The target is a DUF3455 domain-containing protein from Gluconobacter.

Target sequence: MRRGSQNPCLTMKLWPRYNKAFMIVCRMVPLCHIFRHSFLICCLYSVGISHSKAEILTNFRSKPLILHAQGQQIYTCLPLITGGLKWTLTEPAAELFYEGEYVGVHIRGPRWTLSDGSSIYARLISTKNSANPDNISQLHMKSVPEHRRGTFREVQYVDRINTVGGMLSGKCAKKNLILGIPYQADYKFTYK

Starting nanobody, numbered sequentially along the chain: QVQLQESGGGLVQAGGSLRLSCAVSGSGFIILLVDWYRQAPGKQRELVASLLRSGATNYADSVKGRFTITRDNAKNTVYLQMNSLKPEDTAVYYCHAFVRFLGPGGVIRTYWGQGTQVTVSS

Predicted structure:
């Protein structure tokens, strides 16, 4: 089985470069008078891109799905039981990307919701501190079965890995102040 | 700056209908997702309906088939049509938006409205 082959078709698609090549061809339309066959190839690639993306999302049940998140960890200045005010993580606010293409959002719940309406919630099982103290921890989470929809229906675990940024700690001056701290991470969705 | 204003709440008999509105004011941003939440007295705030920029929707099981979330882009307003209302739908309903600001950095923010009361009498 070629599970470990990284499905070269997905990697070879190189969506950012493929998109750039498409953009370059579109911008050089005046030069297409010389390369009429190239124009037909561009049209086929455009249709193929849309079709391939839909197939990839529907076929991910047998492999872990990895989505890249870019956004913010939202902190609110809240009172401690012992008195005083502290920066407290209240929710994520991130966009999700599959191979560079926007596919959805990650928001309070915690919840991941894709553009096709697929959604999932998860609950924390364990954490692992990042080696760099500026980076939020890695998380191991279990899906909430009654709230899985679409592409996520068979997902058992959600792991936050490859974390960058997102840390804010310490005392704060005024109750209910809100700060968003930039972060990136990969979310790995593991099927049964 | 972004502001959310809910309206359309009120008192209605069981089996009746209401349409809530969430008007989004401001410019220079893209709305990625709008949620409706509700909170009954003594209960935790719960997600009711969600509308993504793509047009995809999600509903809580307790309201599926009865509530419909839609958006009017010309008015920059999101609606929650609530049909076949039950006394257990009584709550304060909140609009919640997830936005990305245009320009360098692509700053992301969330916003809440002030809430609108819905009361369903038996």

All structures and binding outcomes here come from computation rather than measurement.

## Ala56→Gly

Q: Binder Ala56, in CDR2, rests against target Asp116. What happens when Ala56→Gly removes its methyl group?

A: The variant comes out behind in the prediction. Gly56 makes a backbone-to-backbone hydrogen bond with target Ser115, but the Asp116 contact and some CDR3 contacts disappear. Lost packing and a more flexible loop may outweigh the new bond.

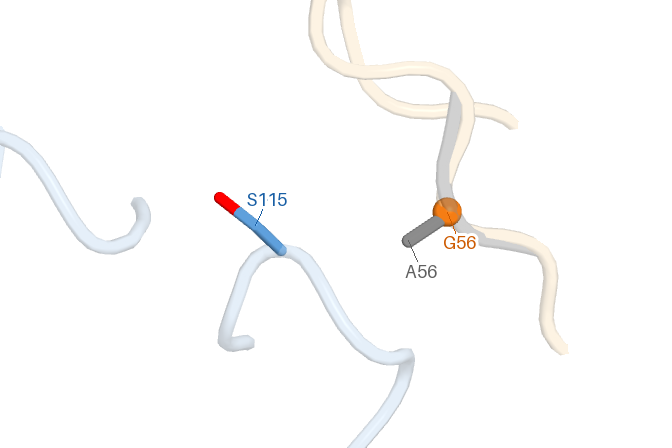
Ala56→Gly beside target Ser115, with the old residue in gray overlaid on the new pose, the new residue in orange and the target in blue. Here and below, any dashes link polar atoms that lie close in one sampled model; the description keeps to bonds found in a majority of the models.

## Ser54→Asp

Q: Ser54 in CDR2 touches target Ser115 and hydrogen-bonds to its backbone. How does Ser54→Asp fare?

A: It is predicted to impair binding. Asp54 still hydrogen-bonds to Ser115, but the backbone bond and the packing are gone, suggesting that a small, neutral hydroxyl fits this loop better.

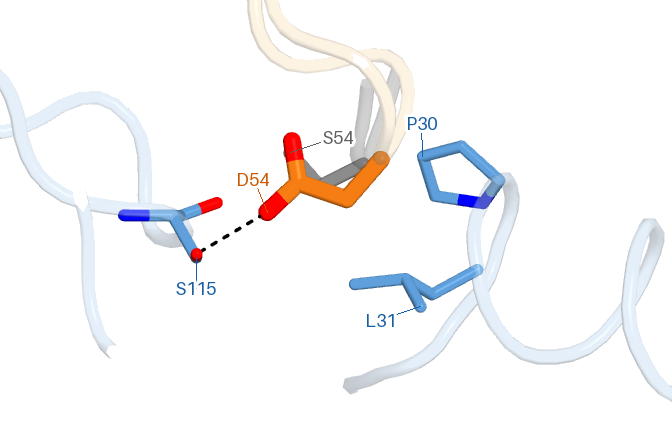
Ser54→Asp near target Ser115, with the old binder overlaid on the new pose.

## Ile108→Arg

Q: Ile108 in CDR3 lies along target Ala93, Ala94 and Glu95. What does Ile108→Arg do?

A: It brings a large predicted gain and becomes the incumbent. In a shifted pose, binder Arg108 forms a salt bridge with target Glu95, contacts Gly71, Gln72 and Ala93, and hydrogen-bonds to Gln72 through its backbone. Binder Thr110 also gains a hydrogen bond to target Glu91. A long, positive side chain probably suits this acidic stretch.

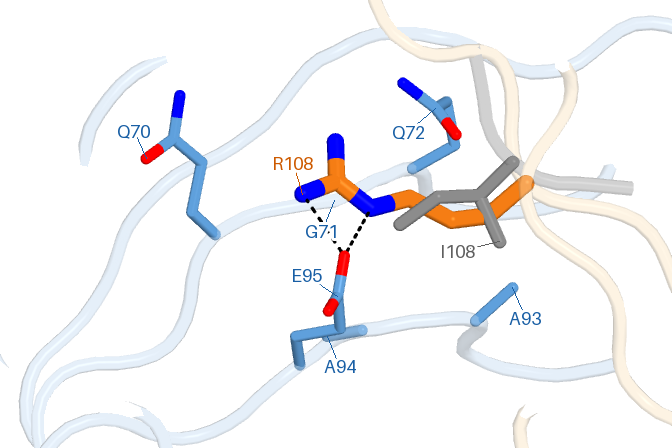
Ile108→Arg among target Gln70, Gly71, Gln72, Ala93, Ala94 and Glu95.

## Asp35→Trp

Q: Asp35 in CDR1 forms a salt bridge with target Arg111. What follows from Asp35→Trp?

A: The modelled interface deteriorates sharply, and no reliable pose emerges. Losing the charge pair and adding a bulky ring could both contribute.

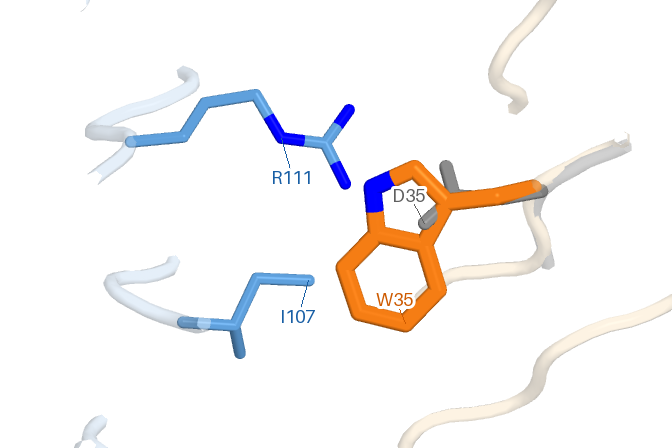
Asp35→Trp, placed on the earlier pose, with target Ile107 and Arg111.

## Phe98→Val

Q: Phe98 in CDR3 covers target Ala93, Ala94, Val105 and Ile107. How does the smaller but still nonpolar Phe98→Val compare?

A: This variant is expected to be a much weaker binder and cannot be placed on the target with confidence. Valine is probably too short to span the hydrophobic patch.

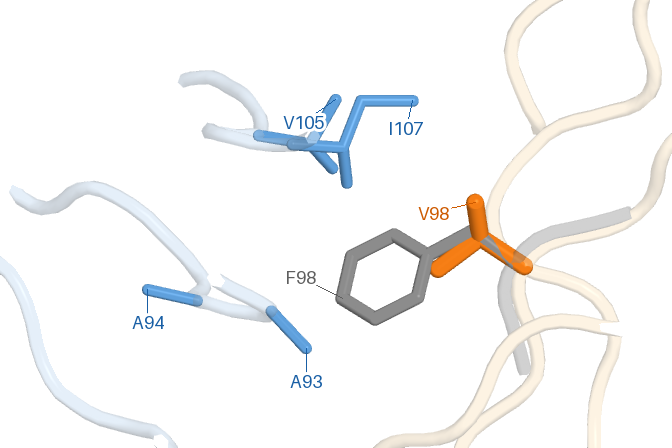
Phe98→Val, placed on the earlier pose, with target Ala93, Ala94, Val105 and Ile107.

## Phe98→Ser

Q: What if Phe98→Ser replaces the ring over that same patch with a small polar group?

A: The predicted loss is again large, with no dependable pose. Since polar and nonpolar replacements both suffer, the ring's size and shape seem to matter.

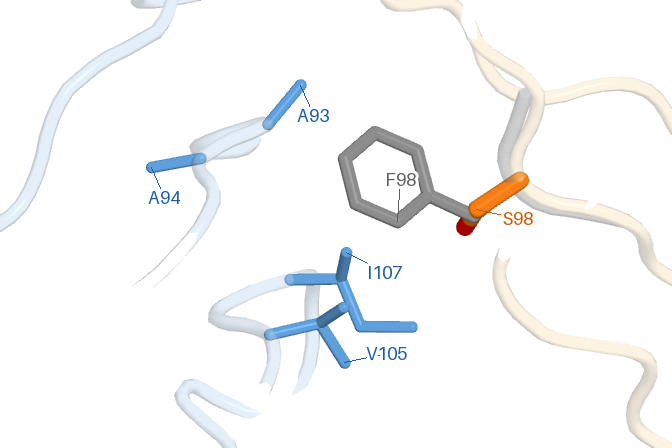
Phe98→Ser, placed on the earlier pose, with target Ala93, Ala94, Val105 and Ile107.

## Arg100→Ser

Q: Arg100 in CDR3 lies against target Glu95 and, like binder Arg108, forms a salt bridge with it. What is the effect of Arg100→Ser?

A: The variant comes out far behind in the prediction. Ser100 finds no lasting partner, and the pose shifts. Binder Arg53 now pairs with Glu95, but apparently cannot make up for Arg100.

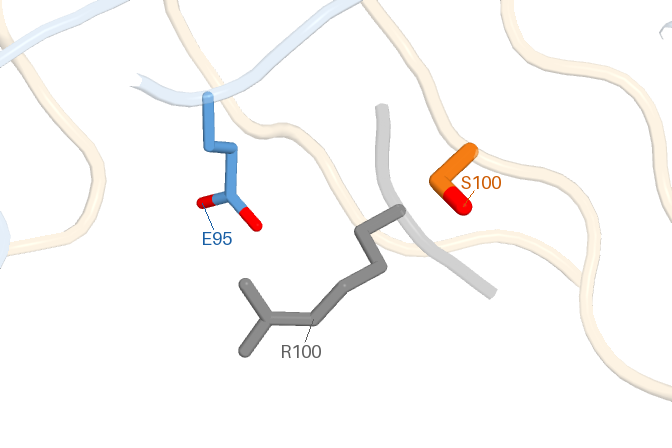
Arg100→Ser beside target Glu95.

## Arg100→Trp

Q: Arg100→Trp exchanges that same partner of Glu95 for a large, neutral ring. What should we expect?

A: The substitution is predicted to impair binding severely. Trp100 holds no stable contact, and in the shifted pose binder Phe98 loses target Ala94, although binder Tyr37 gains hydrogen bonds. Taken with the serine result, this points to a need for charge and reach over mere bulk.

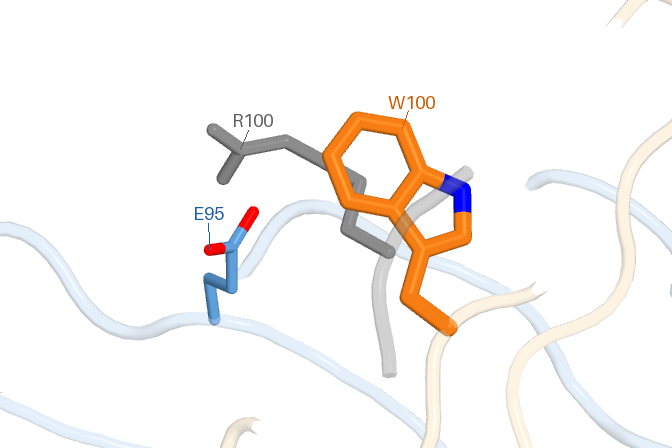
Arg100→Trp beside target Glu95.

## His96→Tyr

Q: In the incumbent, His96 of CDR3 leans on the target's Arg108. What comes of His96→Tyr?

A: The modelled interface improves, and the substitution joins Ile108→Arg in the incumbent. Tyr96 keeps the old contact while also touching and hydrogen-bonding to target Glu91, a likely benefit of its longer reach. As the pose shifts, binder Leu33, Tyr37 and Leu52 gain packing, while binder Arg108 gives up some contacts.

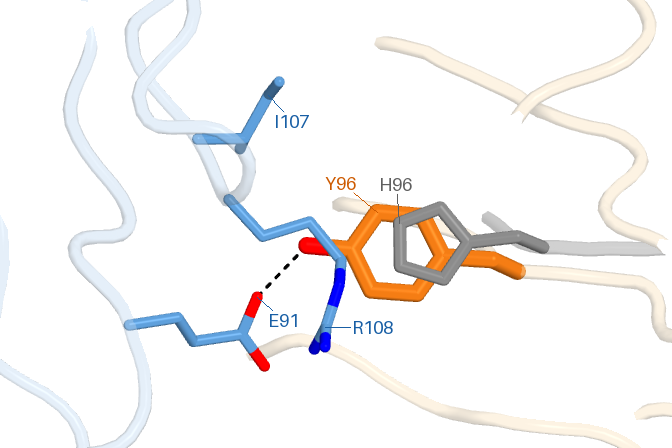
His96→Tyr with target Glu91, Ile107 and Arg108.

## Arg109→Glu

Q: Arg109 in CDR3 currently hydrogen-bonds to target Gln72. What happens when Arg109→Glu reverses its charge?

A: Predicted binding is about the same, so the incumbent stays. Glu109 has no steady partner, but the backbone of binder Arg108 now bonds to Gln72, which may compensate.

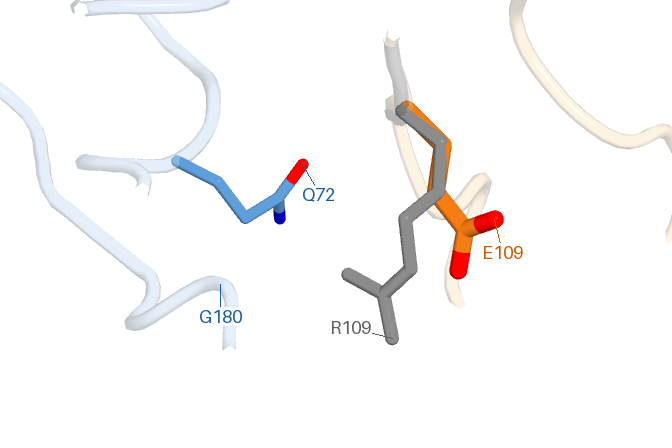
Arg109→Glu with target Gln72 and Gly180.

## Leu32→Phe

Q: Leu32 in CDR1 touches target Glu95. How does Leu32→Phe perform?

A: It comes out level in the prediction and is not kept. Phe32 reaches target Tyr102 and Val105 as well as Glu95, and the contacts do not explain why this earns nothing.

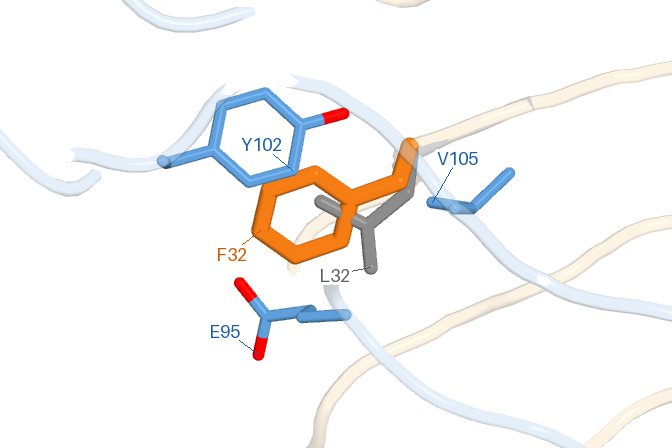
Leu32→Phe with target Glu95, Tyr102 and Val105, the old binder overlaid on the new pose.

## Ile30→Thr

Q: Ile30 in CDR1 has no consistent contact with the target. What does the more polar Ile30→Thr do?

A: The prediction hardly moves, and the incumbent stands. Thr30 does not engage the target either, which probably explains the tolerance.

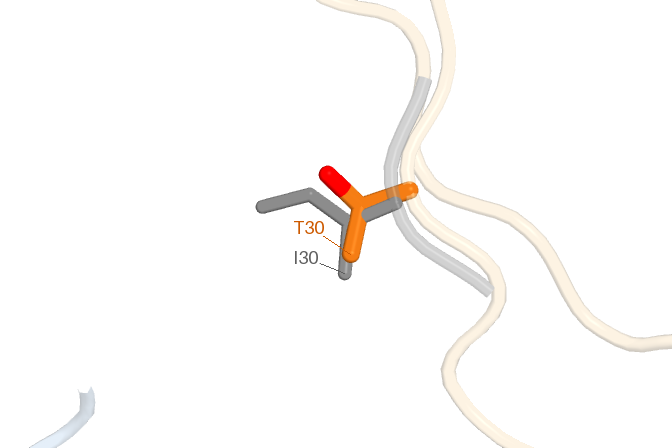
Ile30→Thr, with no target residue near enough to draw.

## Asp35→Glu

Q: Asp35→Glu lengthens the CDR1 acid that pairs with target Arg111. Where does this variant land?

A: It is expected to bind about as well as the incumbent, which is retained. The salt bridge survives, while binder Ser50 loses its hydrogen bond to Arg111 and binder Leu33 gains contact with target Ile107. Set against the tryptophan result, this suggests that an acid of either length serves.

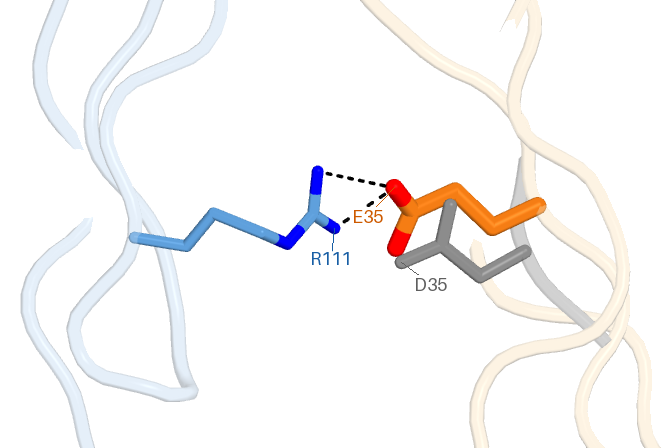
Asp35→Glu beside target Arg111.

## Val107→Leu

Q: Val107 in CDR3 only grazes target Gln72. What does Val107→Leu change?

A: There is no clear predicted gain or loss, and valine stays. Leu107 settles against Gln72, but this small contact with a polar residue probably adds little.

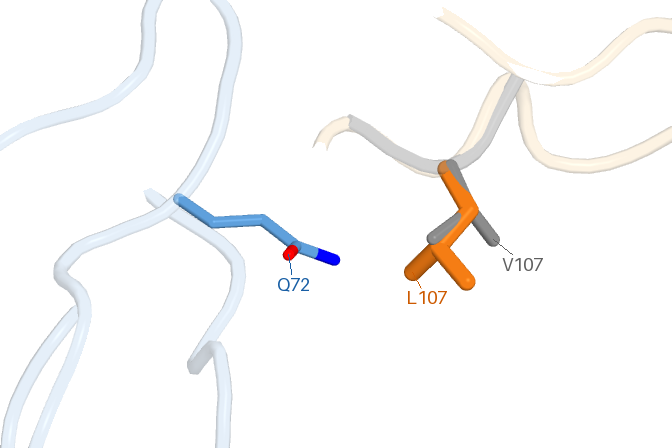
Val107→Leu beside target Gln72.

## Arg109→Leu

Q: Arg109→Leu replaces the CDR3 side chain that hydrogen-bonds to target Gln72 with a nonpolar one. What results?

A: The prediction is essentially unchanged, and the incumbent remains. Leu109 just brushes target Ile74 and Gly180, while binder Arg108 picks up hydrogen bonds to target Gln70 and Gln72, perhaps compensating again.

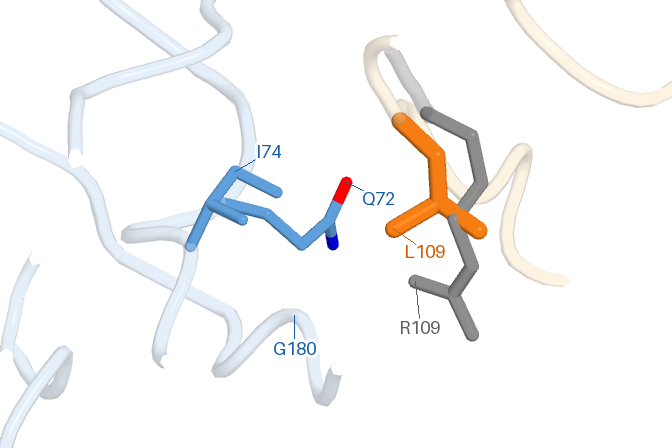
Arg109→Leu with target Gln72, Ile74 and Gly180.

## What the target wants

The best design carries Ile108→Arg and His96→Tyr. Its interface is modelled with confidence, and it is expected to be a much stronger binder than the starting nanobody.

Final sequence: QVQLQESGGGLVQAGGSLRLSCAVSGSGFIILLVDWYRQAPGKQRELVASLLRSGATNYADSVKGRFTITRDNAKNTVYLQMNSLKPEDTAVYYCYAFVRFLGPGGVRRTYWGQGTQVTVSS

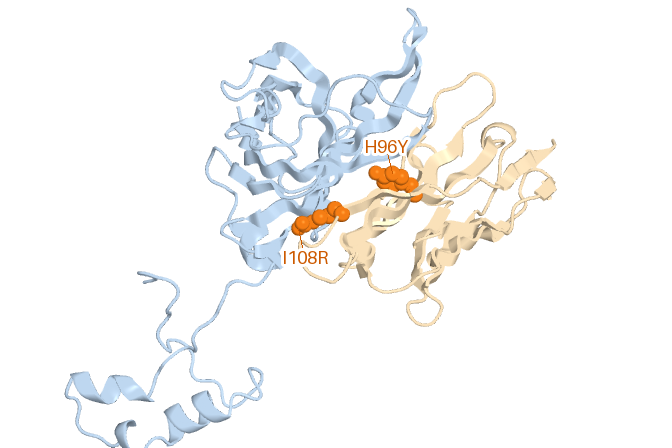
The final complex, with the target in pale blue, the binder in pale orange and the substituted side chains, Tyr96 and Arg108, as orange spheres.

The predictions favor a large aromatic residue at binder position 98, covering target Ala93, Ala94, Val105 and Ile107, with matching polar groups around it. These are arginines at binder positions 100 and 108 for target Glu95, an acid at 35 for target Arg111, and tyrosine at 96 for target Glu91.

They disfavor shrinking binder Phe98 or trading the charges at 35 and 100 for the neutral residues tried, and they prefer Ser54 to aspartate and Ala56 to glycine. Binder positions 30, 32, 107 and 109 tolerate the substitutions tested, but extra contacts there bring no predicted gain.